The target was a dienelactone hydrolase from Actinomycetes: MAEIVLFHHALGLTSGVQEFAGALQDAGHTVHTPDLFEGRLFDVVEDGVAFAAETGRETLGARAGAAVESLPPDLVYAGMSMGCAYATQLLLTRPGGRGAFYLYGAVDPAWWEARWPAGVPAQAHQTADDPWREQEAEEGFEARVPDAELFVYEGDTHLFADPSTQDFDPVAAALAMERIQEFLGRL

The starting design was a 68-residue minibinder: MAETEEERERRRREVGEQIRALLRDGDLSPEELRFIRRIVWGLPPEGFADRVRALYEAKRAAKAARRR

Predicted complex (target, then binder):
């Protein structure tokens, strides 16, 4: 059993993100799903990215920090696309994190000019032909996260694990969930 | 002297619109997409708004040149 904070992608806290969290809850985990967009939802990534830029990193970061302020230190930090940034920022600045998992891409700890904490494993999950895929980020993840696991699934969509989007890929989503559940069992 | 809240909001809206346009129609190279990804998924570099504007203007100019 783990206590997880899961940060949503650029479309907002969609019903698909909530379904993803529900699957983890059904397995016995505690899952927090902060709404960084305060109820706003978007149909296309470009609009959500524009909204995030308009709102500002400082404001969104403050919302992410407030969401975990009263939570125990031994969280699993999880992020989806845009949400990977807030999950990573908190993992790198709060003590006691147990692990991280990332959907729709990898992060490079060097982006924060920080060292990844010792003994904290992480997983990243993406499709092979995801248009946002970045080789340099994957190399940085594997080089600077000692217990990194990077999974690449057949497919070409970005938000492959969100059933509320046209990107949804049920085969890739099921494989990613299986690996995440195994990861959480090992913590 | 100091930037008003209205001016800050306008500037943020401009950056947002420029990022939106670049992602939809910008024909971005891998390096250009990595820069946008850093702004959203990483730690935005200092001065990123001016760099977004410069990139946006360059893509508009390239499209105008192709019409000739």
């Amino acid at each position: 059993m783990a206590e997880i904070v899961l940060f949503h992608h650029a479309l907002g806290l969609t019903s698909g993100v909530q379904e993803f969290a529900g699957a983890l809850q059904d397995a016995g985990h505690t899952v927090h799903t902060p709404d960084l967009f305060e109820g706003r939802l978007f149909d296309v990534v470009e609009d959500g990215v524009a909204f995030a830029a308009e709102t500002g990193r400082e404001t969104l970061g403050a919302r992410a920090g407030a969401a975990v302020e009263s939570l125990p230190p031994d969280l699993v930090y999880a992020g989806m696309s845009m949400g990977c940034a807030y999950a990573t920022q908190l993992l790198l600045t709060r003590p006691g994190g147990r692990g991280a998992f990332y959907l729709y891409g990898a992060v490079d700890p060097a982006w924060w000019e920080a060292r990844w904490p010792a003994g904290v494993p992480a997983q990243a999950h993406q499709t092979a032909d995801d248009p946002w895929r970045e080789q340099e980020a994957e190399e940085g993840f594997e080089a600077r996260v000692p217990d990194a696991e990077l999974f690449v699934y057949e497919g070409d969509t970005h938000l492959f694990a969100d059933p509320s989007t046209q990107d949804f890929d049920p085969v890739a989503a099921a494989l990613a969930m299986e690996r995440i559940q195994e990861f959480l069992g090992r913590l | 002297m100091a930037e008003t809240e209205e001016e800050r909001e306008r500037r943020r809206r401009e950056v947002g619109e420029q990022i939106r346009a670049l992602l939809r129609d910008g024909d971005l190279s891998p390096e250009e997409l990595r820069f946008i990804r850093r702004i959203v998924w990483g730690l935005p570099p200092e001065g990123f708004a001016d760099r977004v504007r410069a990139l946006y203007e360059a893509k508009r100019a390239a499209k105008a040149a192709r019409r000739r």

Two binder helices covered the site. The first lay along a target helix carrying acidic Glu46, Asp47 and Glu54 and nonpolar Val49, Ala50 and Ala53. The second reached target Met82, Trp111 and Trp132, and the acidic pair Glu134 and Glu136. Every structure and binding outcome here was computed, not measured.

## Position 34

The first candidate, p.Arg34Glu, replaced an arginine that lay against target Glu134 and formed a salt bridge with Glu136. The predicted effect on binding was strongly negative, and no reliable pose emerged. Placing a carboxylate beside two others probably turned attraction into repulsion.

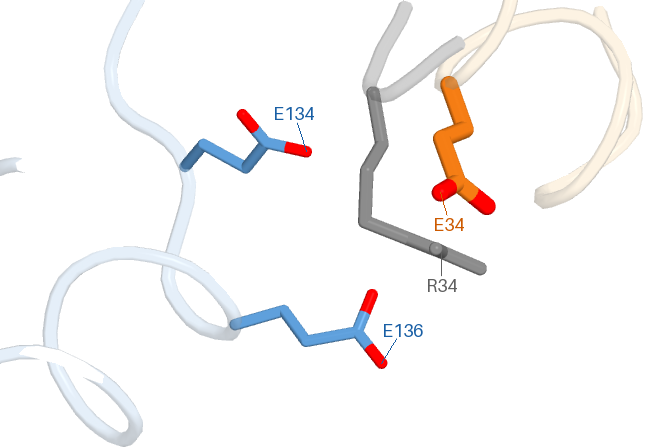
The p.Arg34Glu replacement with target Glu134 and Glu136, showing the old side chain in gray, the new one in orange and target residues in blue. In every panel, a dashed line is a polar contact in that particular model; the discussion ignores those that don't recur across predictions.

## Position 40

Next, p.Val40Leu enlarged a side chain resting on target Val49 and Met82. The result was predicted to be a worse binder, with an uncertain placement. Both residues are hydrophobic, so leucine's extra length or different branching was the likely problem.

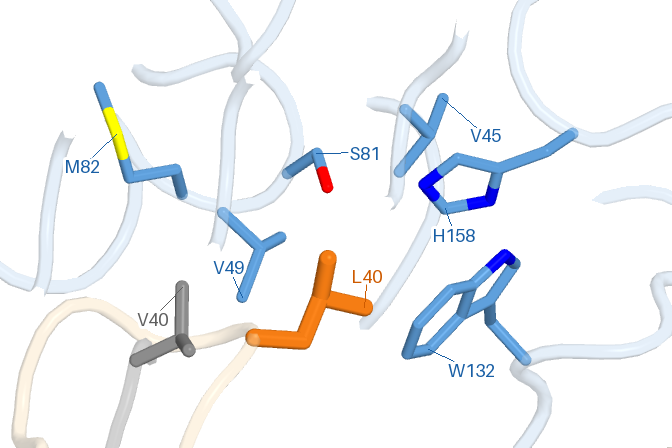
The p.Val40Leu replacement among target Val45, Val49, Ser81, Met82, Trp132 and His158.

## Positions 23 and 38

In p.Leu23Tyr + p.Arg38Leu, the original leucine had touched target Glu46, Val49 and Trp132, and the arginine target Trp111. Relative to the start, the pair was predicted to strongly disfavor complex formation. No convincing pose remained. Tyrosine may have been too bulky, or the arginine may have been missed, but the two effects could not be separated.

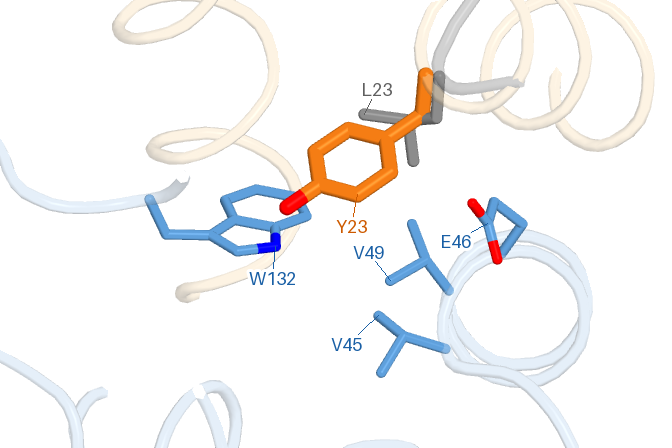
The p.Leu23Tyr replacement, laid onto the earlier pose, with target Val45, Glu46, Val49 and Trp132.

## Position 38

The single replacement p.Arg38Gln changed that same arginine beside target Trp111. Its computed effect on binding was negative, and the binder could not be placed with confidence. Arginine can lay its flat, charged tip on an aromatic ring, an interaction that shorter, neutral glutamine probably could not match.

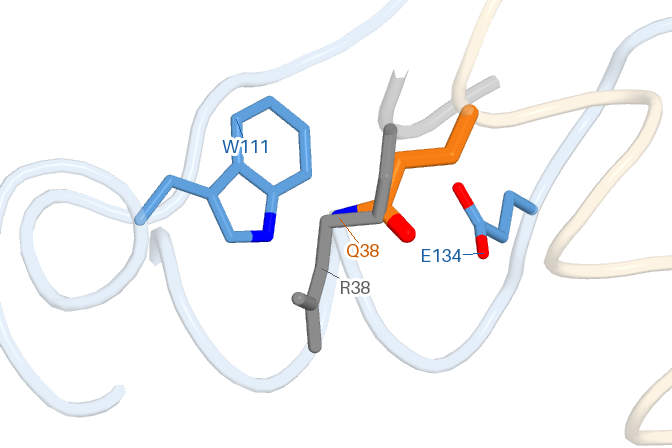
The p.Arg38Gln replacement beside target Trp111 and Glu134.

## Valine at position 12

With p.Arg12Val, the binder exchanged an arginine that leaned on target Glu54 and hydrogen-bonded to its backbone. This candidate was expected to bind worse than the start, and its pose was unclear. Valine was probably too short to reach the target, and it also tends to suit helices poorly.

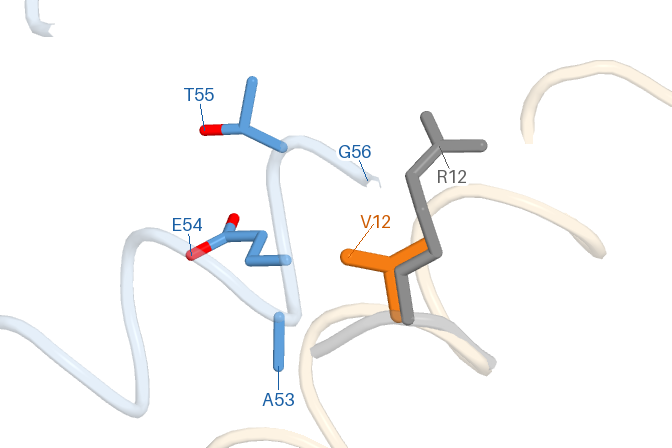
The p.Arg12Val replacement, laid onto the earlier pose, with target Ala53, Glu54, Thr55 and Gly56.

## Phenylalanine at position 12

The same arginine, the partner of target Glu54, changed again in p.Arg12Phe. Modelled complex formation seemed about unaffected, and the starting design stayed in place. The ring made no hydrogen bond but settled against target Glu54 and Gly56. Alongside the valine result, this suggested that reach and contact surface mattered more here than charge.

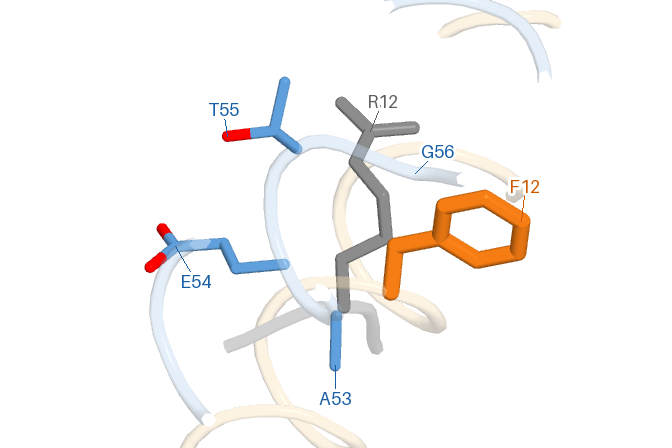
The p.Arg12Phe replacement with target Ala53, Glu54, Thr55 and Gly56.

## Positions 20 and 43

Before p.Arg20His + p.Leu43Ile, the arginine had formed a salt bridge with target Asp47 and touched Ala50, while the loop leucine grazed target Arg57, Trp111 and Trp112. The predicted effect on binding was strongly negative, with no dependable pose. Losing the salt bridge, changing the loop's shape, or both could have been responsible.

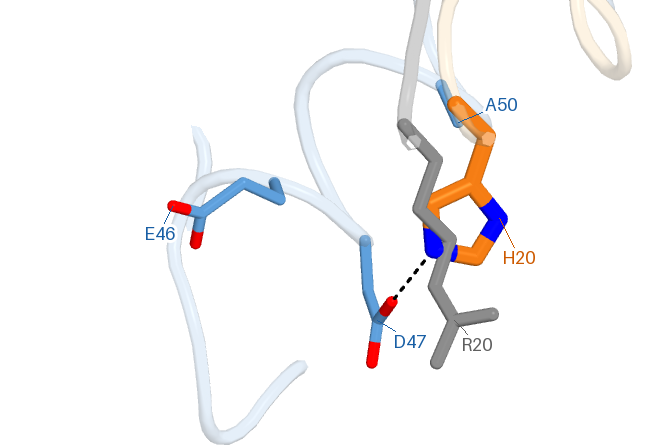
The p.Arg20His replacement facing target Glu46, Asp47 and Ala50.

## Positions 16 and 33

The candidate p.Gly16Arg + p.Leu33Ile changed a glycine that scarcely reached target Ala50 and Ala53, and a leucine lying on target Trp132. It was predicted to be a far worse binder, and its position was unresolved. Arginine might have crowded the facing helix, though isoleucine could also have disturbed the tryptophan contact.

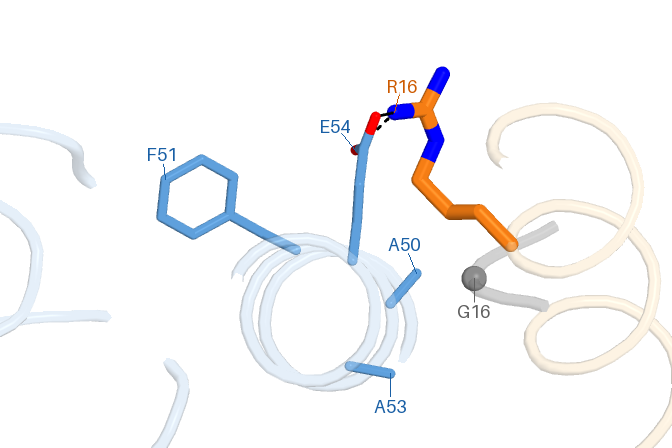
The p.Gly16Arg replacement with target Ala50, Phe51, Ala53 and Glu54.

## Position 16

On its own, p.Gly16Ala added a methyl group where glycine had only skimmed target Ala50 and Ala53. Relative to the start, it was predicted to favor complex formation, and it became the best design so far. Alanine nestled against target Ala50, Ala53 and Glu54. It likely filled a small gap while steadying the binder's first helix, since alanine favors helices much more than glycine does.

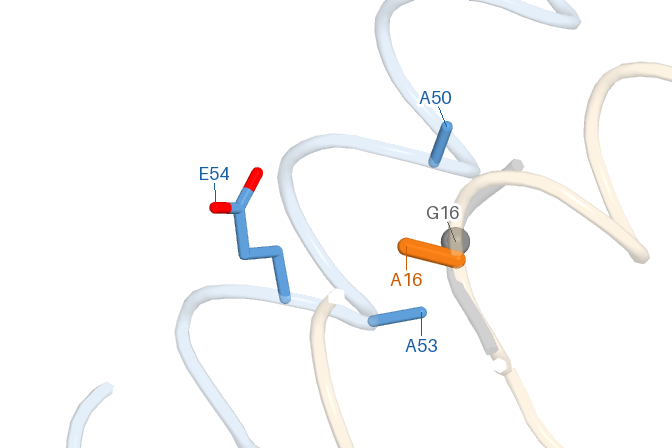
The p.Gly16Ala replacement with target Ala50, Ala53 and Glu54.

## Lysine at position 34

On that new background, p.Arg34Lys replaced an arginine that formed salt bridges with target Glu134 and Glu136. The computed effect on binding was positive, and the lysine was carried forward. It touched target Glu134 and kept the bridge to Glu136, while binder Arg37 gained a hydrogen bond to the backbone of target Trp132. Positive charge apparently suited this patch, and the slimmer lysine may have let its neighbor settle.

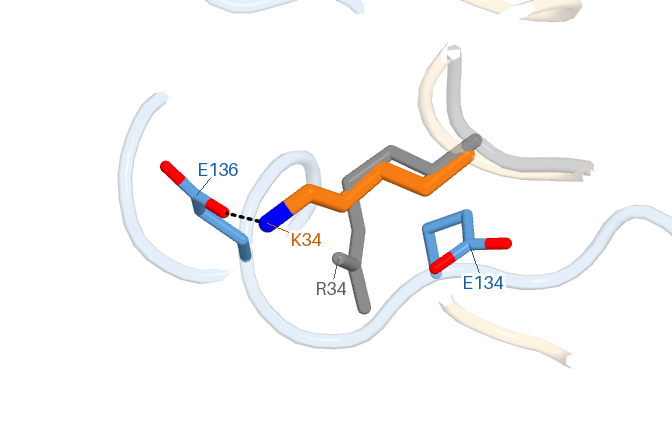
The p.Arg34Lys replacement beside target Glu134 and Glu136.

## Position 42

In the loop after the binder's second helix, p.Gly42Asn replaced a glycine in faint contact with target Arg57. This was predicted to bind worse than the best design so far and was dropped. The asparagine did form a backbone hydrogen bond to target Arg57 and touch Trp111, so the contacts did not explain the loss. The loop may have needed glycine's backbone freedom.

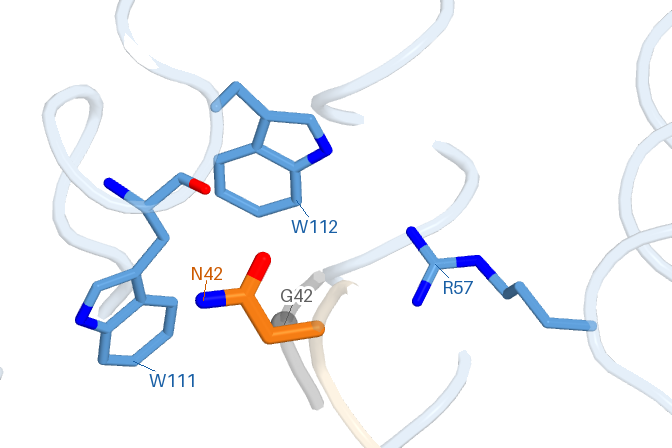
The p.Gly42Asn replacement with target Arg57, Trp111 and Trp112.

## Positions 37 and 38

Two arginines became aromatic in p.Arg37Tyr + p.Arg38Trp. The first had touched target Trp132 and Glu134 and hydrogen-bonded to the Trp132 backbone; the second had rested on target Trp111. Relative to the best design so far, the pair was predicted to strongly disfavor complex formation.

The tyrosine hydrogen-bonded to target Ser81 and His158, and the tryptophan stayed on target Trp111. However, binder Ala16 lost target Ala53, and binder Leu23 lost target Trp132. The rings may have shifted the binder, and removing two positive charges near an acidic surface probably added to the cost.

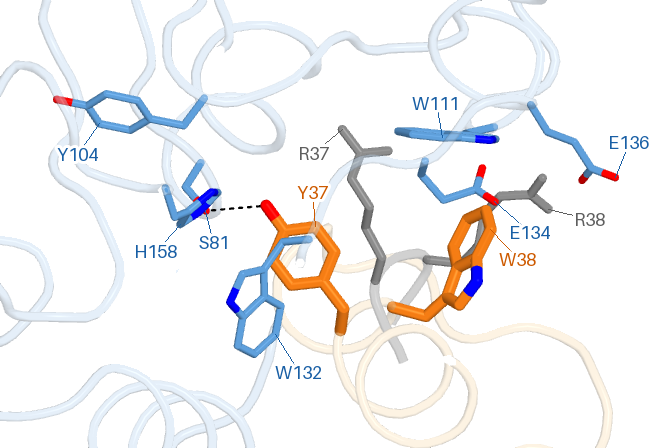
The p.Arg37Tyr + p.Arg38Trp replacements among target Ser81, Tyr104, Trp111, Trp132, Glu134, Glu136 and His158.

## Position 44

The replacement p.Pro44Gln changed a loop proline that sat against target Arg57. Its modelled effect on binding was strongly negative. Glutamine only brushed that arginine, suggesting that proline's rigid ring had supplied both a contact surface and a useful loop shape.

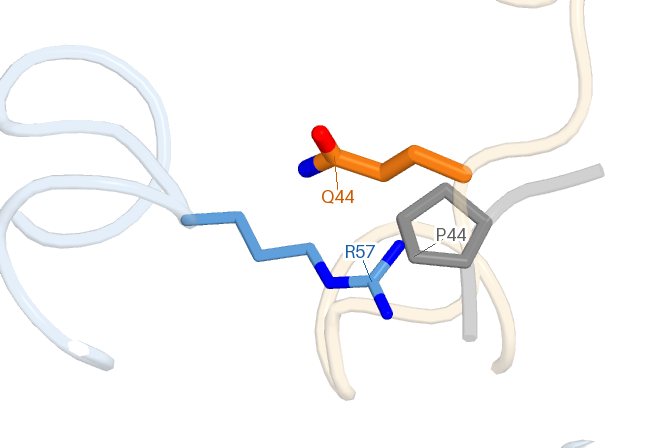
The p.Pro44Gln replacement beside target Arg57.

## Positions 23 and 30

In p.Leu23Val + p.Pro30Ile, the leucine had spanned target Glu46, Val49 and Trp132, whereas the proline had no lasting target contact. The prediction was a far worse binder. Valine touched target Ala50 instead, and isoleucine reached target Trp132. Binder Arg12 lost its hydrogen bond to target Glu54, and binder Ala16 lost target Ala50 and Ala53. The first helix seemed to have slipped, though neither replacement alone could be blamed.

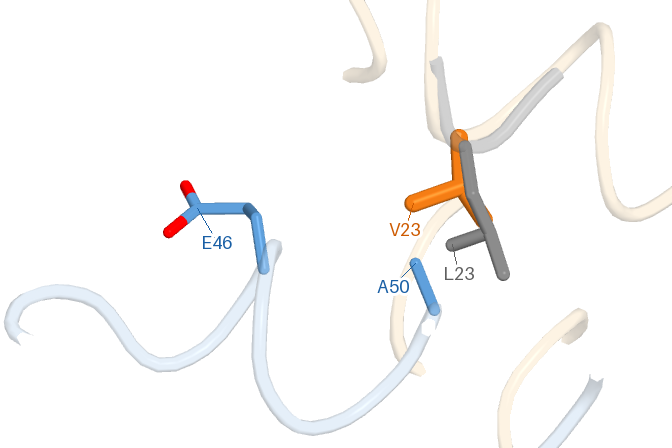
The p.Leu23Val replacement with target Glu46 and Ala50, the old binder laid onto the new pose.

## Positions 30 and 41

The candidate p.Pro30Lys + p.Trp41Asp changed that same proline and a tryptophan then lying against target Ser81, Cys84 and Trp111. Relative to the best design so far, it was predicted to favor complex formation, and both replacements were kept.

The lysine found no steady partner, the aspartate touched target Ala85, and binder Arg37 gained a hydrogen bond to the backbone of target Tyr104. Removing the large ring may have made room for that arginine, but neither replacement was tested alone.

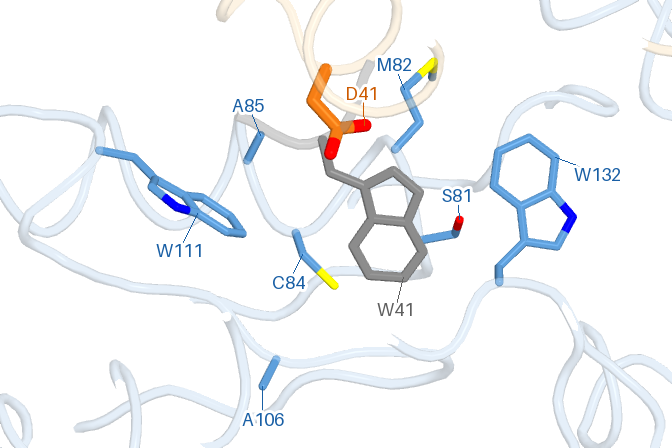
The p.Trp41Asp replacement among target Ser81, Met82, Cys84, Ala85, Ala106, Trp111 and Trp132.

## Position 22

Next, p.Leu22Met altered a first-helix residue with no consistent target contact. The predicted effect on binding was positive, making this the best design so far. Methionine had no steady partner either, so its contacts offered no explanation. A subtle change within the binder was one possibility.

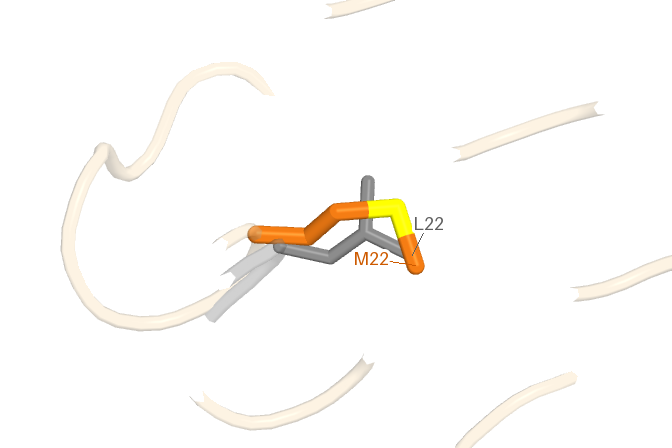
The p.Leu22Met replacement, with no target residue close enough to be drawn.

## Positions 20 and 34

Before p.Arg20His + p.Lys34Arg, the arginine had touched target Glu46 and Ala50 and formed a salt bridge with Asp47, while the lysine lay on target Glu134. The pair was computed to be roughly neutral for binding and was not kept.

Histidine retained those neighbors and hydrogen-bonded to target Asp47. The restored arginine formed a salt bridge with target Glu136, and binder Glu31 no longer sat close to that like charge. Histidine thus seemed tolerable here, although gains and losses may have cancelled.

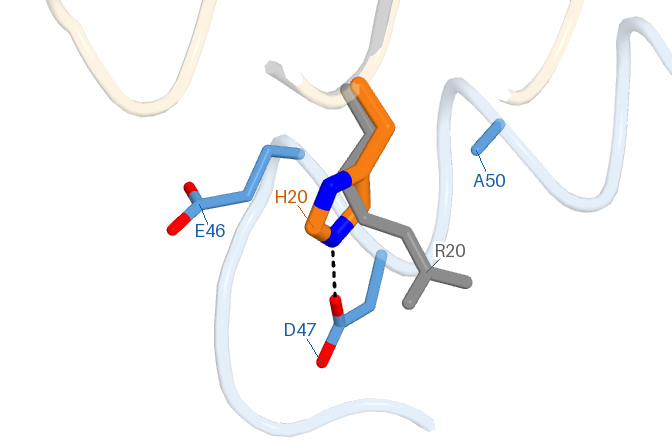
The p.Arg20His replacement with target Glu46, Asp47 and Ala50.

## The overall best design

The best design carried p.Gly16Ala + p.Leu22Met + p.Pro30Lys + p.Arg34Lys + p.Trp41Asp and was predicted to bind far better than the start. In its confidently modelled interface, binder Lys30 now hydrogen-bonded to the backbones of target Asp130 and Pro131. Binder Arg13, Arg24 and Arg38 formed salt bridges with target Glu54, Asp47 and Glu134, respectively.

Its sequence was: MAETEEERERRRREVAEQIRAMLRDGDLSKEELKFIRRIVDGLPPEGFADRVRALYEAKRAAKAARRR

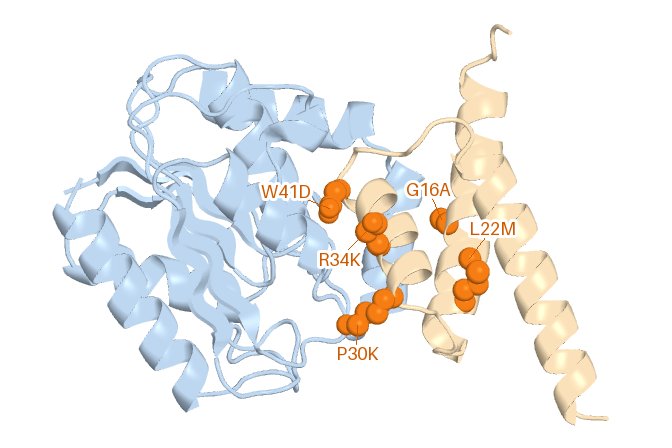
The whole final complex, with the target in pale blue, the binder in pale orange and side chains that differ from the start as orange spheres.

## What this target wanted

The predictions favored positive side chains facing the target's acidic patches: arginines at binder positions 13, 20 and 24, lysine at 34, and arginines at 37 and 38, which also lay against target tryptophans. Position 12 appeared to need reach, with arginine or phenylalanine serving about equally.

The nonpolar contacts seemed sensitive to size. The favored binder had alanine at 16, leucine at 23 and 33, and valine at 40, followed by a loop retaining Gly42, Leu43 and Pro44. Binder Lys30 and Asp41 were favored as a pair, and Met22 for no visible reason.

The predictions argued against glutamate at 34, valine at 12, glutamine at 38 or 44, leucine at 40 and asparagine at 42. Paired replacements also cautioned against resizing position 23 or making both 37 and 38 aromatic. Above all, they favored keeping the first helix seated, since new contacts elsewhere did not appear to repay those lost there.